The target is the mycothiol-dependent maleylpyruvate isomerase metal-binding domain-containing protein from Intrasporangiaceae.

Target sequence: MNAQPDAGTLLERALDQTAGLISEVSPEHYDSPSTCEDWKVADLVRHVVASPQNFVSMFAGKDVDWANPPELGDDPAGDFRAGAETLLEQVRADQSGGSSDAAIPEFAVHGWDIATSIGSDTALDDDVAEHALSFMSANLTPDNRKGAFGPEVEATSDASVHDRLAAFAGRTVPATT

Starting binder sequence: MTYDEFKEEFTKGMKKVKEFKRKVENGTATEEDAKEMRRVLRAFPALAKFLNEEDLEVLEKYQ

Here is the predicted structure of the unmutated complex.
């Protein structure tokens, strides 16, 4: 049994996983529907590429326009990695670990979104997903937590942590097919 | 609550944390500011990690 990684390490792993998934996206994917309602894969990638800087701004207490990310440049994965480096510098300065805790869900959820939307074989990081689910669950009212995991799944079986995270995020999980 | 709704509300909560911290630093935090911050922390307990000891003293003062 390995010791649990700290939040900063998990964020770094989540960012690396997400960059790799962005690298798997090709122009043929862009016009396909994503797991995010109303978004094509191109819209999802635009959002995710902008997310590291949006978190930097959020942690600074600035207004964030989550809905209108910039257009993609020529190297989306490279742009993501550059933003990720900035975010990592900011969170490493946060001795509390709270910035890392709060940022991990974005990349865990959207990593699942990209992987599922393009049919990627990449194995998603269980520790990242578990941390993200724990963070999100702790920040809901007690009454809302059961609804976030879907009542029907609750009756008979253990969903994977990735399926539970995606369902919590409001996605329809394709594992039923 | 979906993740997108959660993210929007958490962003608003972070802004309120930063506003509260600024008022504490400037010596202008009021009892109503403390009540609002306690409401925010009940909704998003993780935001407490962004409060330092001085911030927490102000919350205790207006308990």
């Amino acid at each position: 049994m390995n010791a649990q990684p700290d939040a900063g390490t998990l964020l770094e792993r989540a960012l690396d996983q997400t960059a790799g998934l962005i690298s798997e996206v090709s122009p043929e994917h862009y016009d396909s529907p994503s797991t995010c309602e109303d978004w094509k894969v191109a819209d999802l990638v635009r959002h995710v590429v902008a997310s590291p800087q949006n978190f930097v701004s959020m942690f600074a207490g600035k207004d964030v326009d989550w809905a209108n990310p910039p257009e993609l440049g020529d190297d989306p994965a490279g742009d993501f990695r550059a933003g990720a480096e900035t975010l990592l510098e900011q969170v490493r300065a946060d001795q509390s670990g709270g910035s890392s805790d709060a940022a991990i869900p974005e990349f865990a959820v959207h990593g699942w979104d990209i992987a599922t939307s393009i049919g990627s074989d990449t194995a998603l990081d269980d520790d990242v997903a578990e941390h993200a689910l724990s963070f999100m669950s702790a920040n809901l009212t007690p009454d809302n937590r059961k609804g976030a995991f879907g009542p029907e799944v609750e009756a008979t079986s253990d969903a994977s942590v990735h399926d539970r995270l995606a369902a919590f995020a409001g996605r329809t999980v394709p594992a039923t097919t | 609550m979906t993740y997108d709704e959660f993210k929007e509300e958490f962003t608003k909560g972070m802004k309120k944390v930063k506003e509260f911290k600024r008022k504490v630093e400037n010596g202008t935090a009021t009892e109503e500011d403390a009540k609002e911050m306690r409401r925010v922390l009940r909704a998003f307990p993780a935001l407490a990690k962004f409060l330092n000891e001085e911030d927490l003293e102000v919350l205790e003062k207006y308990q």

All structures and outcomes described here are computed predictions, not laboratory measurements.

The first step swaps Phe50→Leu in the binder's third helix, and predicted affinity is lower. Phe50 rests against the target's Phe59, Gly98 and Ser99, whereas leucine reaches only Gly98. New contacts appear elsewhere, including one between binder Met1 and target Ala148, but apparently do not make up for the missing ring. The starting design remains the parent sequence.

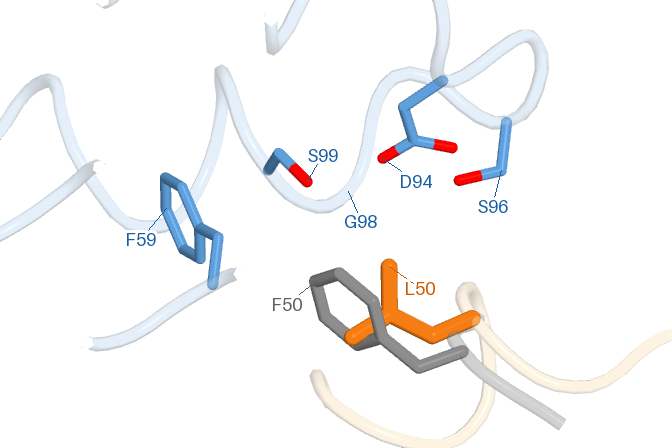
Phe50→Leu near target Phe59, Gly98 and Ser99, with the old side chain in gray, the new one in orange and target residues in blue. Here and below, any dashes link polar atoms that lie close in one sampled model; the description keeps to bonds found in a majority of the models.

Phe50→Tyr is predicted to diminish binding. Tyrosine keeps the contact with target Gly98 and hydrogen-bonds to Ser99, but it no longer meets Phe59, and binder Lys18 loses touch with target Ala60. The new polar bonds seem a poor trade for nonpolar contact with Phe59.

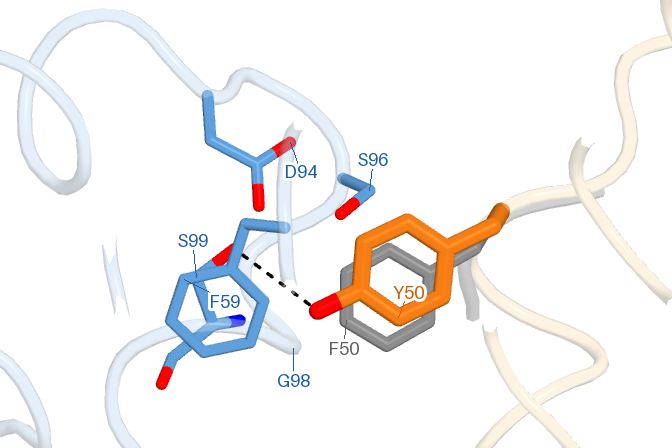
Phe50→Tyr beside target Phe59, Gly98 and Ser99.

With Phe50→Ser, the modelled interface deteriorates. The small polar side chain makes no lasting contact with the target, probably because it is too short to span the space the ring fills.

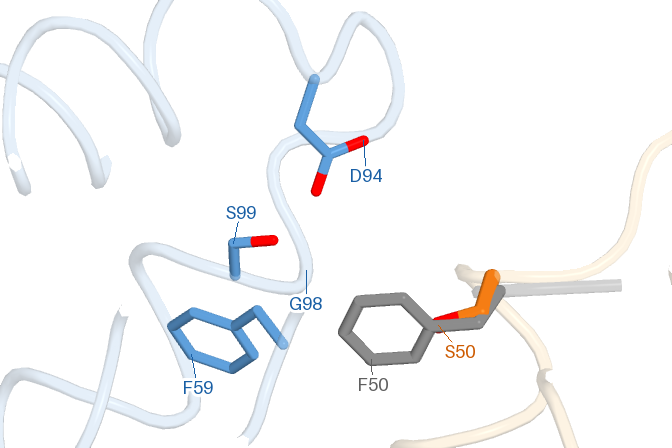
Phe50→Ser with target Phe59, Gly98 and Ser99.

Phe50→Lys is expected to give a much weaker binder. No reliable bound arrangement emerges, so its contacts cannot be described. A charge is plausibly unwelcome beside target Phe59, and the parent sequence keeps phenylalanine.

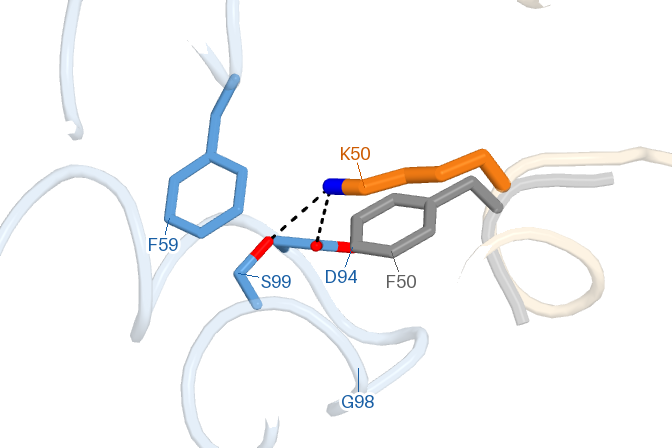
Phe50→Lys near target Phe59, Asp94, Gly98 and Ser99.

Glu8→Lys, in the binder's first helix, leaves predicted affinity about the same. Both side chains only graze target Trp66, which may be why reversing the charge matters so little. The swap is not retained.

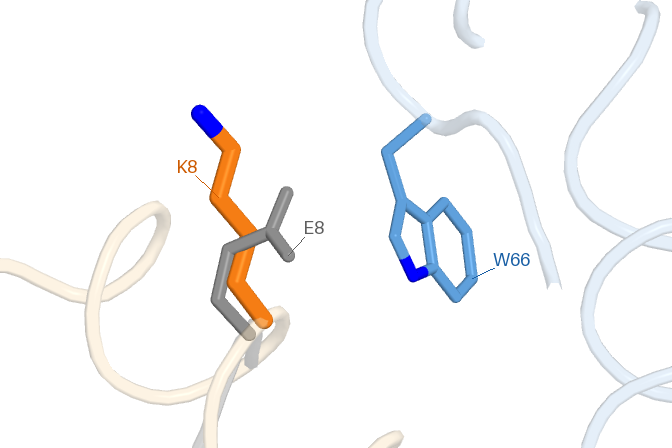
Glu8→Lys next to target Trp66.

The next step, Leu56→Lys in the binder's fourth helix, is predicted to boost binding. Neither residue has a steady contact with the target, so the interface does not explain the gain. An indirect effect on the binder's own fold or surface charge is possible. Lys56 enters the parent sequence.

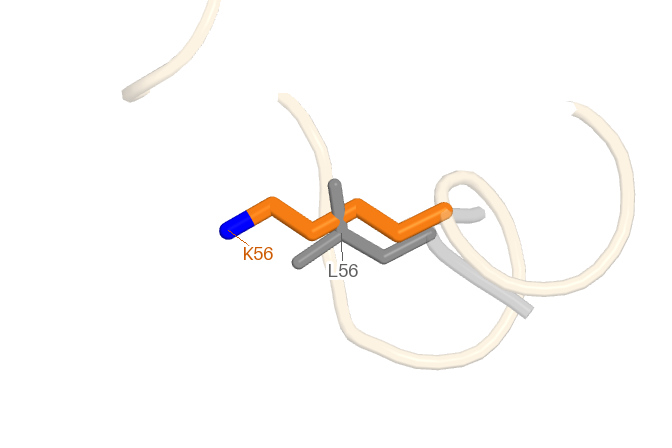
Leu56→Lys, with no target residue close enough to be drawn.

Thr2→Met, in the binder's N-terminal loop, is predicted to be harmless but no help. Threonine only brushes target Phe149 and Ala169, while the longer methionine lies against Phe149 and Gly170. Meanwhile, the backbone hydrogen bond from binder Tyr3 to target Ala169 disappears, as does the salt bridge from binder Asp4 to target Arg171. Gains and losses may cancel, and Thr2 stays.

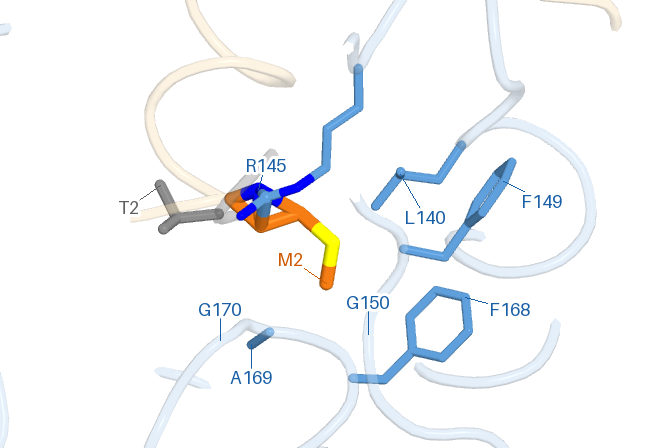
Thr2→Met near target Phe149, Ala169 and Gly170.

The modelled interface improves with Asp4→Glu, near the start of the binder's first helix. Both acids form a salt bridge with target Arg171, so no new partner accounts for the difference. Glutamate's extra methylene may let the charges meet more comfortably, and it generally suits a helix better than aspartate. Glu4 is carried forward.

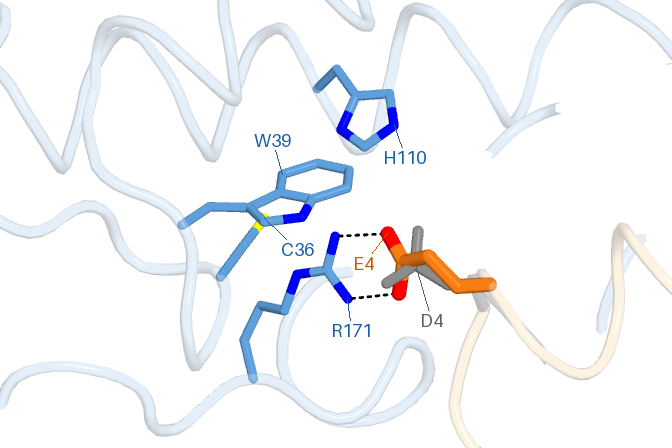
Asp4→Glu with target Trp39, His110 and Arg171.

Predicted affinity is lower after Glu4→Asn. The neutral amide cannot form the salt bridge with target Arg171 and makes only glancing contact with Trp39. Binder Tyr3 also loses its backbone bond to target Ala169, and binder Lys7 its contact with target Phe55. The acid thus appears to help seat this end of the helix, and it is kept.

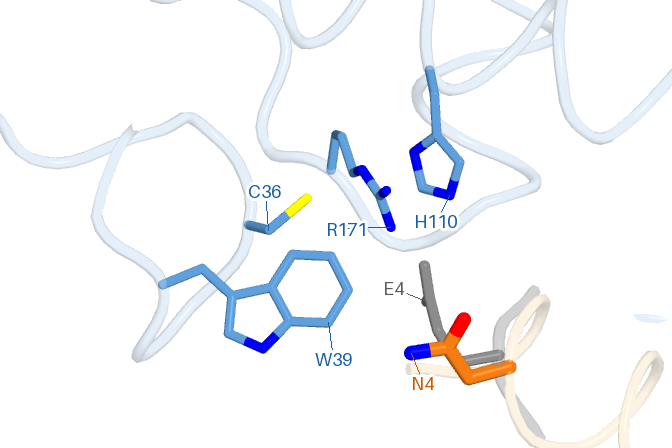
Glu4→Asn with target Trp39, His110 and Arg171.

Phe44→Leu, in the loop between the binder's second and third helices, is predicted to be harmful. Phenylalanine lies against target Asn144, whereas leucine merely skims Asn139. Binder Arg42 loses its salt bridge to target Asp143, and binder Ala43 loses contact with target Thr141 and Asp143. The ring may help hold this stretch in position.

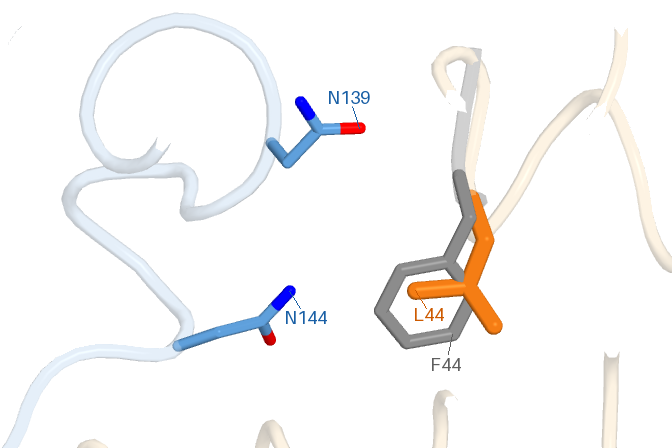
Phe44→Leu beside target Asn139 and Asn144.

Tyr3→Lys, in the binder's first helix, is predicted to diminish binding sharply. Tyrosine nestles among the target's Pro105, Glu106, Val109, Met136 and Ala169, with hydrogen bonds to the side chain and backbone of Glu106 and a backbone bond to Ala169. Lysine holds none of these, despite being opposite in charge to Glu106.

Although binder Lys15 gains a contact with target Gly61, binder Glu4, Phe6 and Lys7 lose theirs with target Arg171, Phe135 and His47, respectively. Tyr3 therefore looks like an anchor, its ring suiting the largely nonpolar site and its hydroxyl supplying a polar bond.

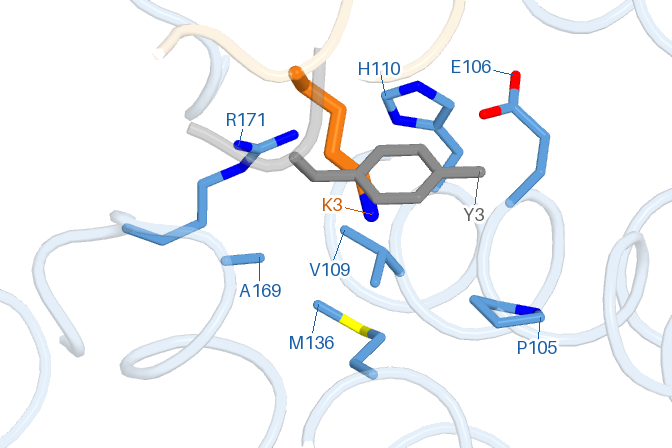
Tyr3→Lys among target Pro105, Glu106, Val109, Met136 and Ala169.

Lys18→Gln, farther along the binder's first helix, is expected to make a stronger binder. Glutamine preserves the hydrogen bond to the backbone of target Phe59 and the contact with Gly61, giving up only Ala60. The contacts alone do not explain the gain, though a neutral amide may bond to the backbone at a smaller cost in shed water than a charged amine. Gln18 joins the parent sequence.

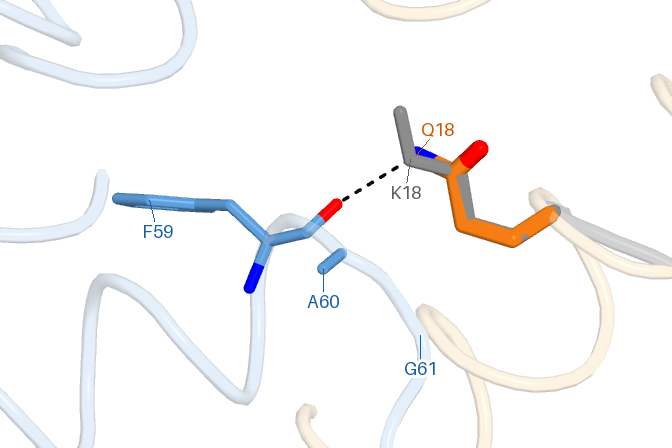
Lys18→Gln beside target Phe59, Ala60 and Gly61.

Swapping Arg42→Lys in the binder's second helix makes little difference to predicted affinity. The salt bridge with target Asp143 gives way to simple contact, and binder Lys49 loses a backbone hydrogen bond to target Ser96. Neither interaction appears essential, and the parent sequence is unchanged.

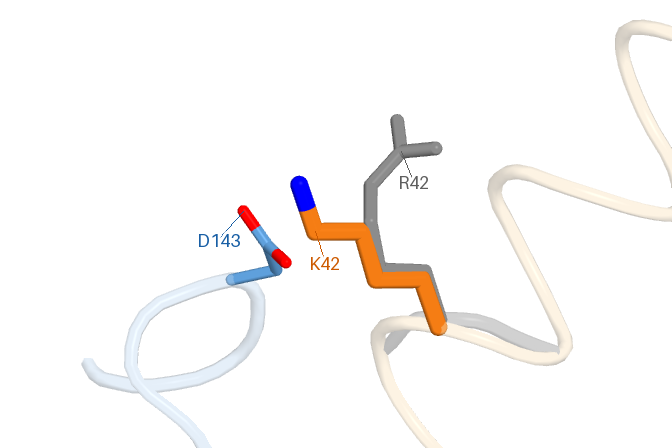
Arg42→Lys next to target Asp143.

The modelled interface deteriorates with Phe44→Tyr. Tyrosine meets target Asn144 just as phenylalanine does, so the contacts offer no explanation. Since leucine also fares worse, this loop position may need both the ring's shape and its nonpolar tip. Phe44 stays.

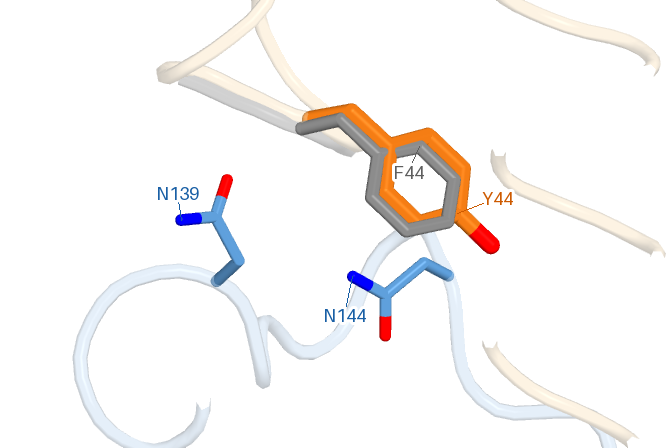
Phe44→Tyr beside target Asn139 and Asn144.

Arg42→Ser is predicted to be neutral. Hydrogen bonds to target Asp143 and, through the backbone, to Thr141 replace the salt bridge, while binder Ala43 loses its contact with Asp143. Together with the lysine result, this suggests the position needs neither length nor positive charge. The swap is not adopted.

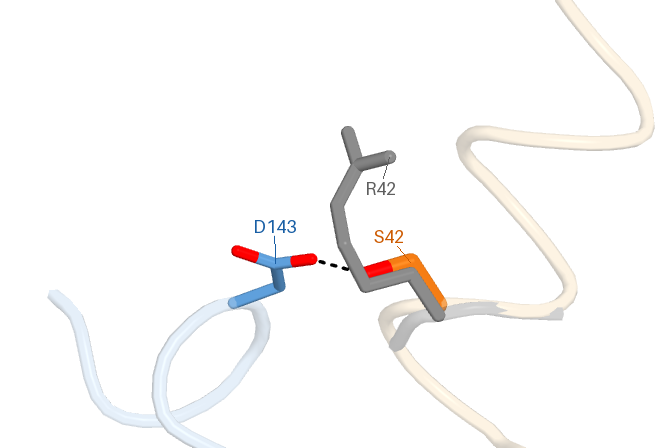
Arg42→Ser next to target Asp143.

For Phe10→Val, in the binder's first helix, predicted affinity is far lower. Phenylalanine spans the target's Met58, Ala102 and Phe135, but valine scarcely reaches Met58, probably leaving this hydrophobic patch unfilled. Binder Met1 gains a contact with target Ala148, while binder Glu4 comes close to the similarly charged target Asp113, which may add repulsion. The parent sequence keeps Phe10.

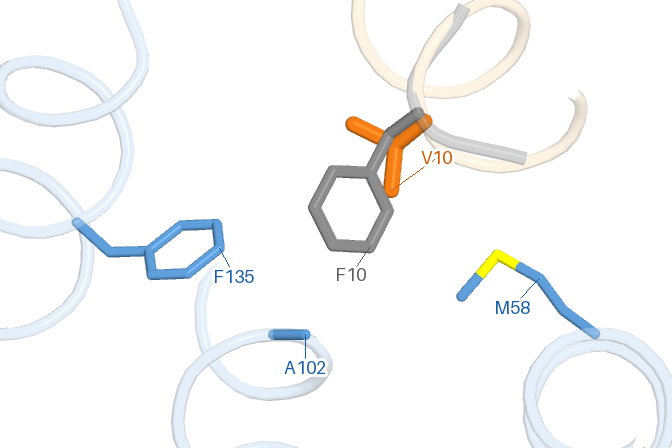
Phe10→Val with target Met58, Ala102 and Phe135.

The best design carries Asp4→Glu, Lys18→Gln and Leu56→Lys. Its interface is modelled with confidence, and it is expected to be a much stronger binder than the starting design.

Final binder sequence: MTYEEFKEEFTKGMKKVQEFKRKVENGTATEEDAKEMRRVLRAFPALAKFLNEEDKEVLEKYQ

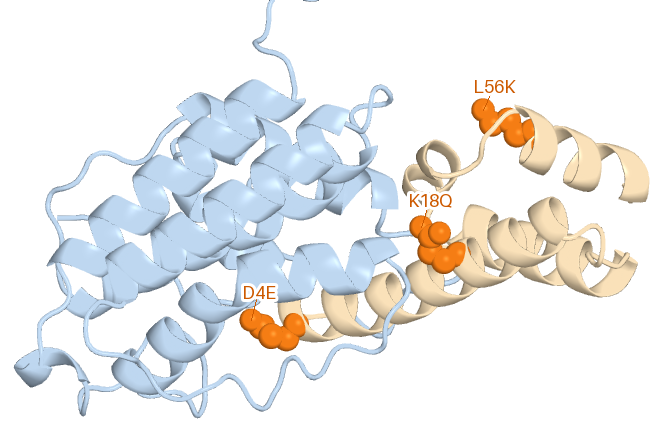
The whole final complex, with the target in pale blue, the binder in pale orange and the side chains that differ from the start as orange spheres.

Against this target, the predictions favor aromatic anchors on the binder: tyrosine at position 3 beside target Pro105 and Glu106, phenylalanine at 10 against Met58, Ala102 and Phe135, and phenylalanine at 50 against Phe59. Phenylalanine is also preferred at 44, beside target Asn144. Around these, the predictions favor glutamate at binder position 4 for target Arg171, glutamine at 18 for the target's Phe59 backbone, and lysine at 56, away from the interface. Binder positions 2, 8 and 42 tolerate the swaps tried. The changes predicted to be harmful, and best avoided, are lysine at 3 or 50, smaller side chains at 10, 44 or 50, an added hydroxyl on the rings at 44 or 50, and loss of the acid at 4.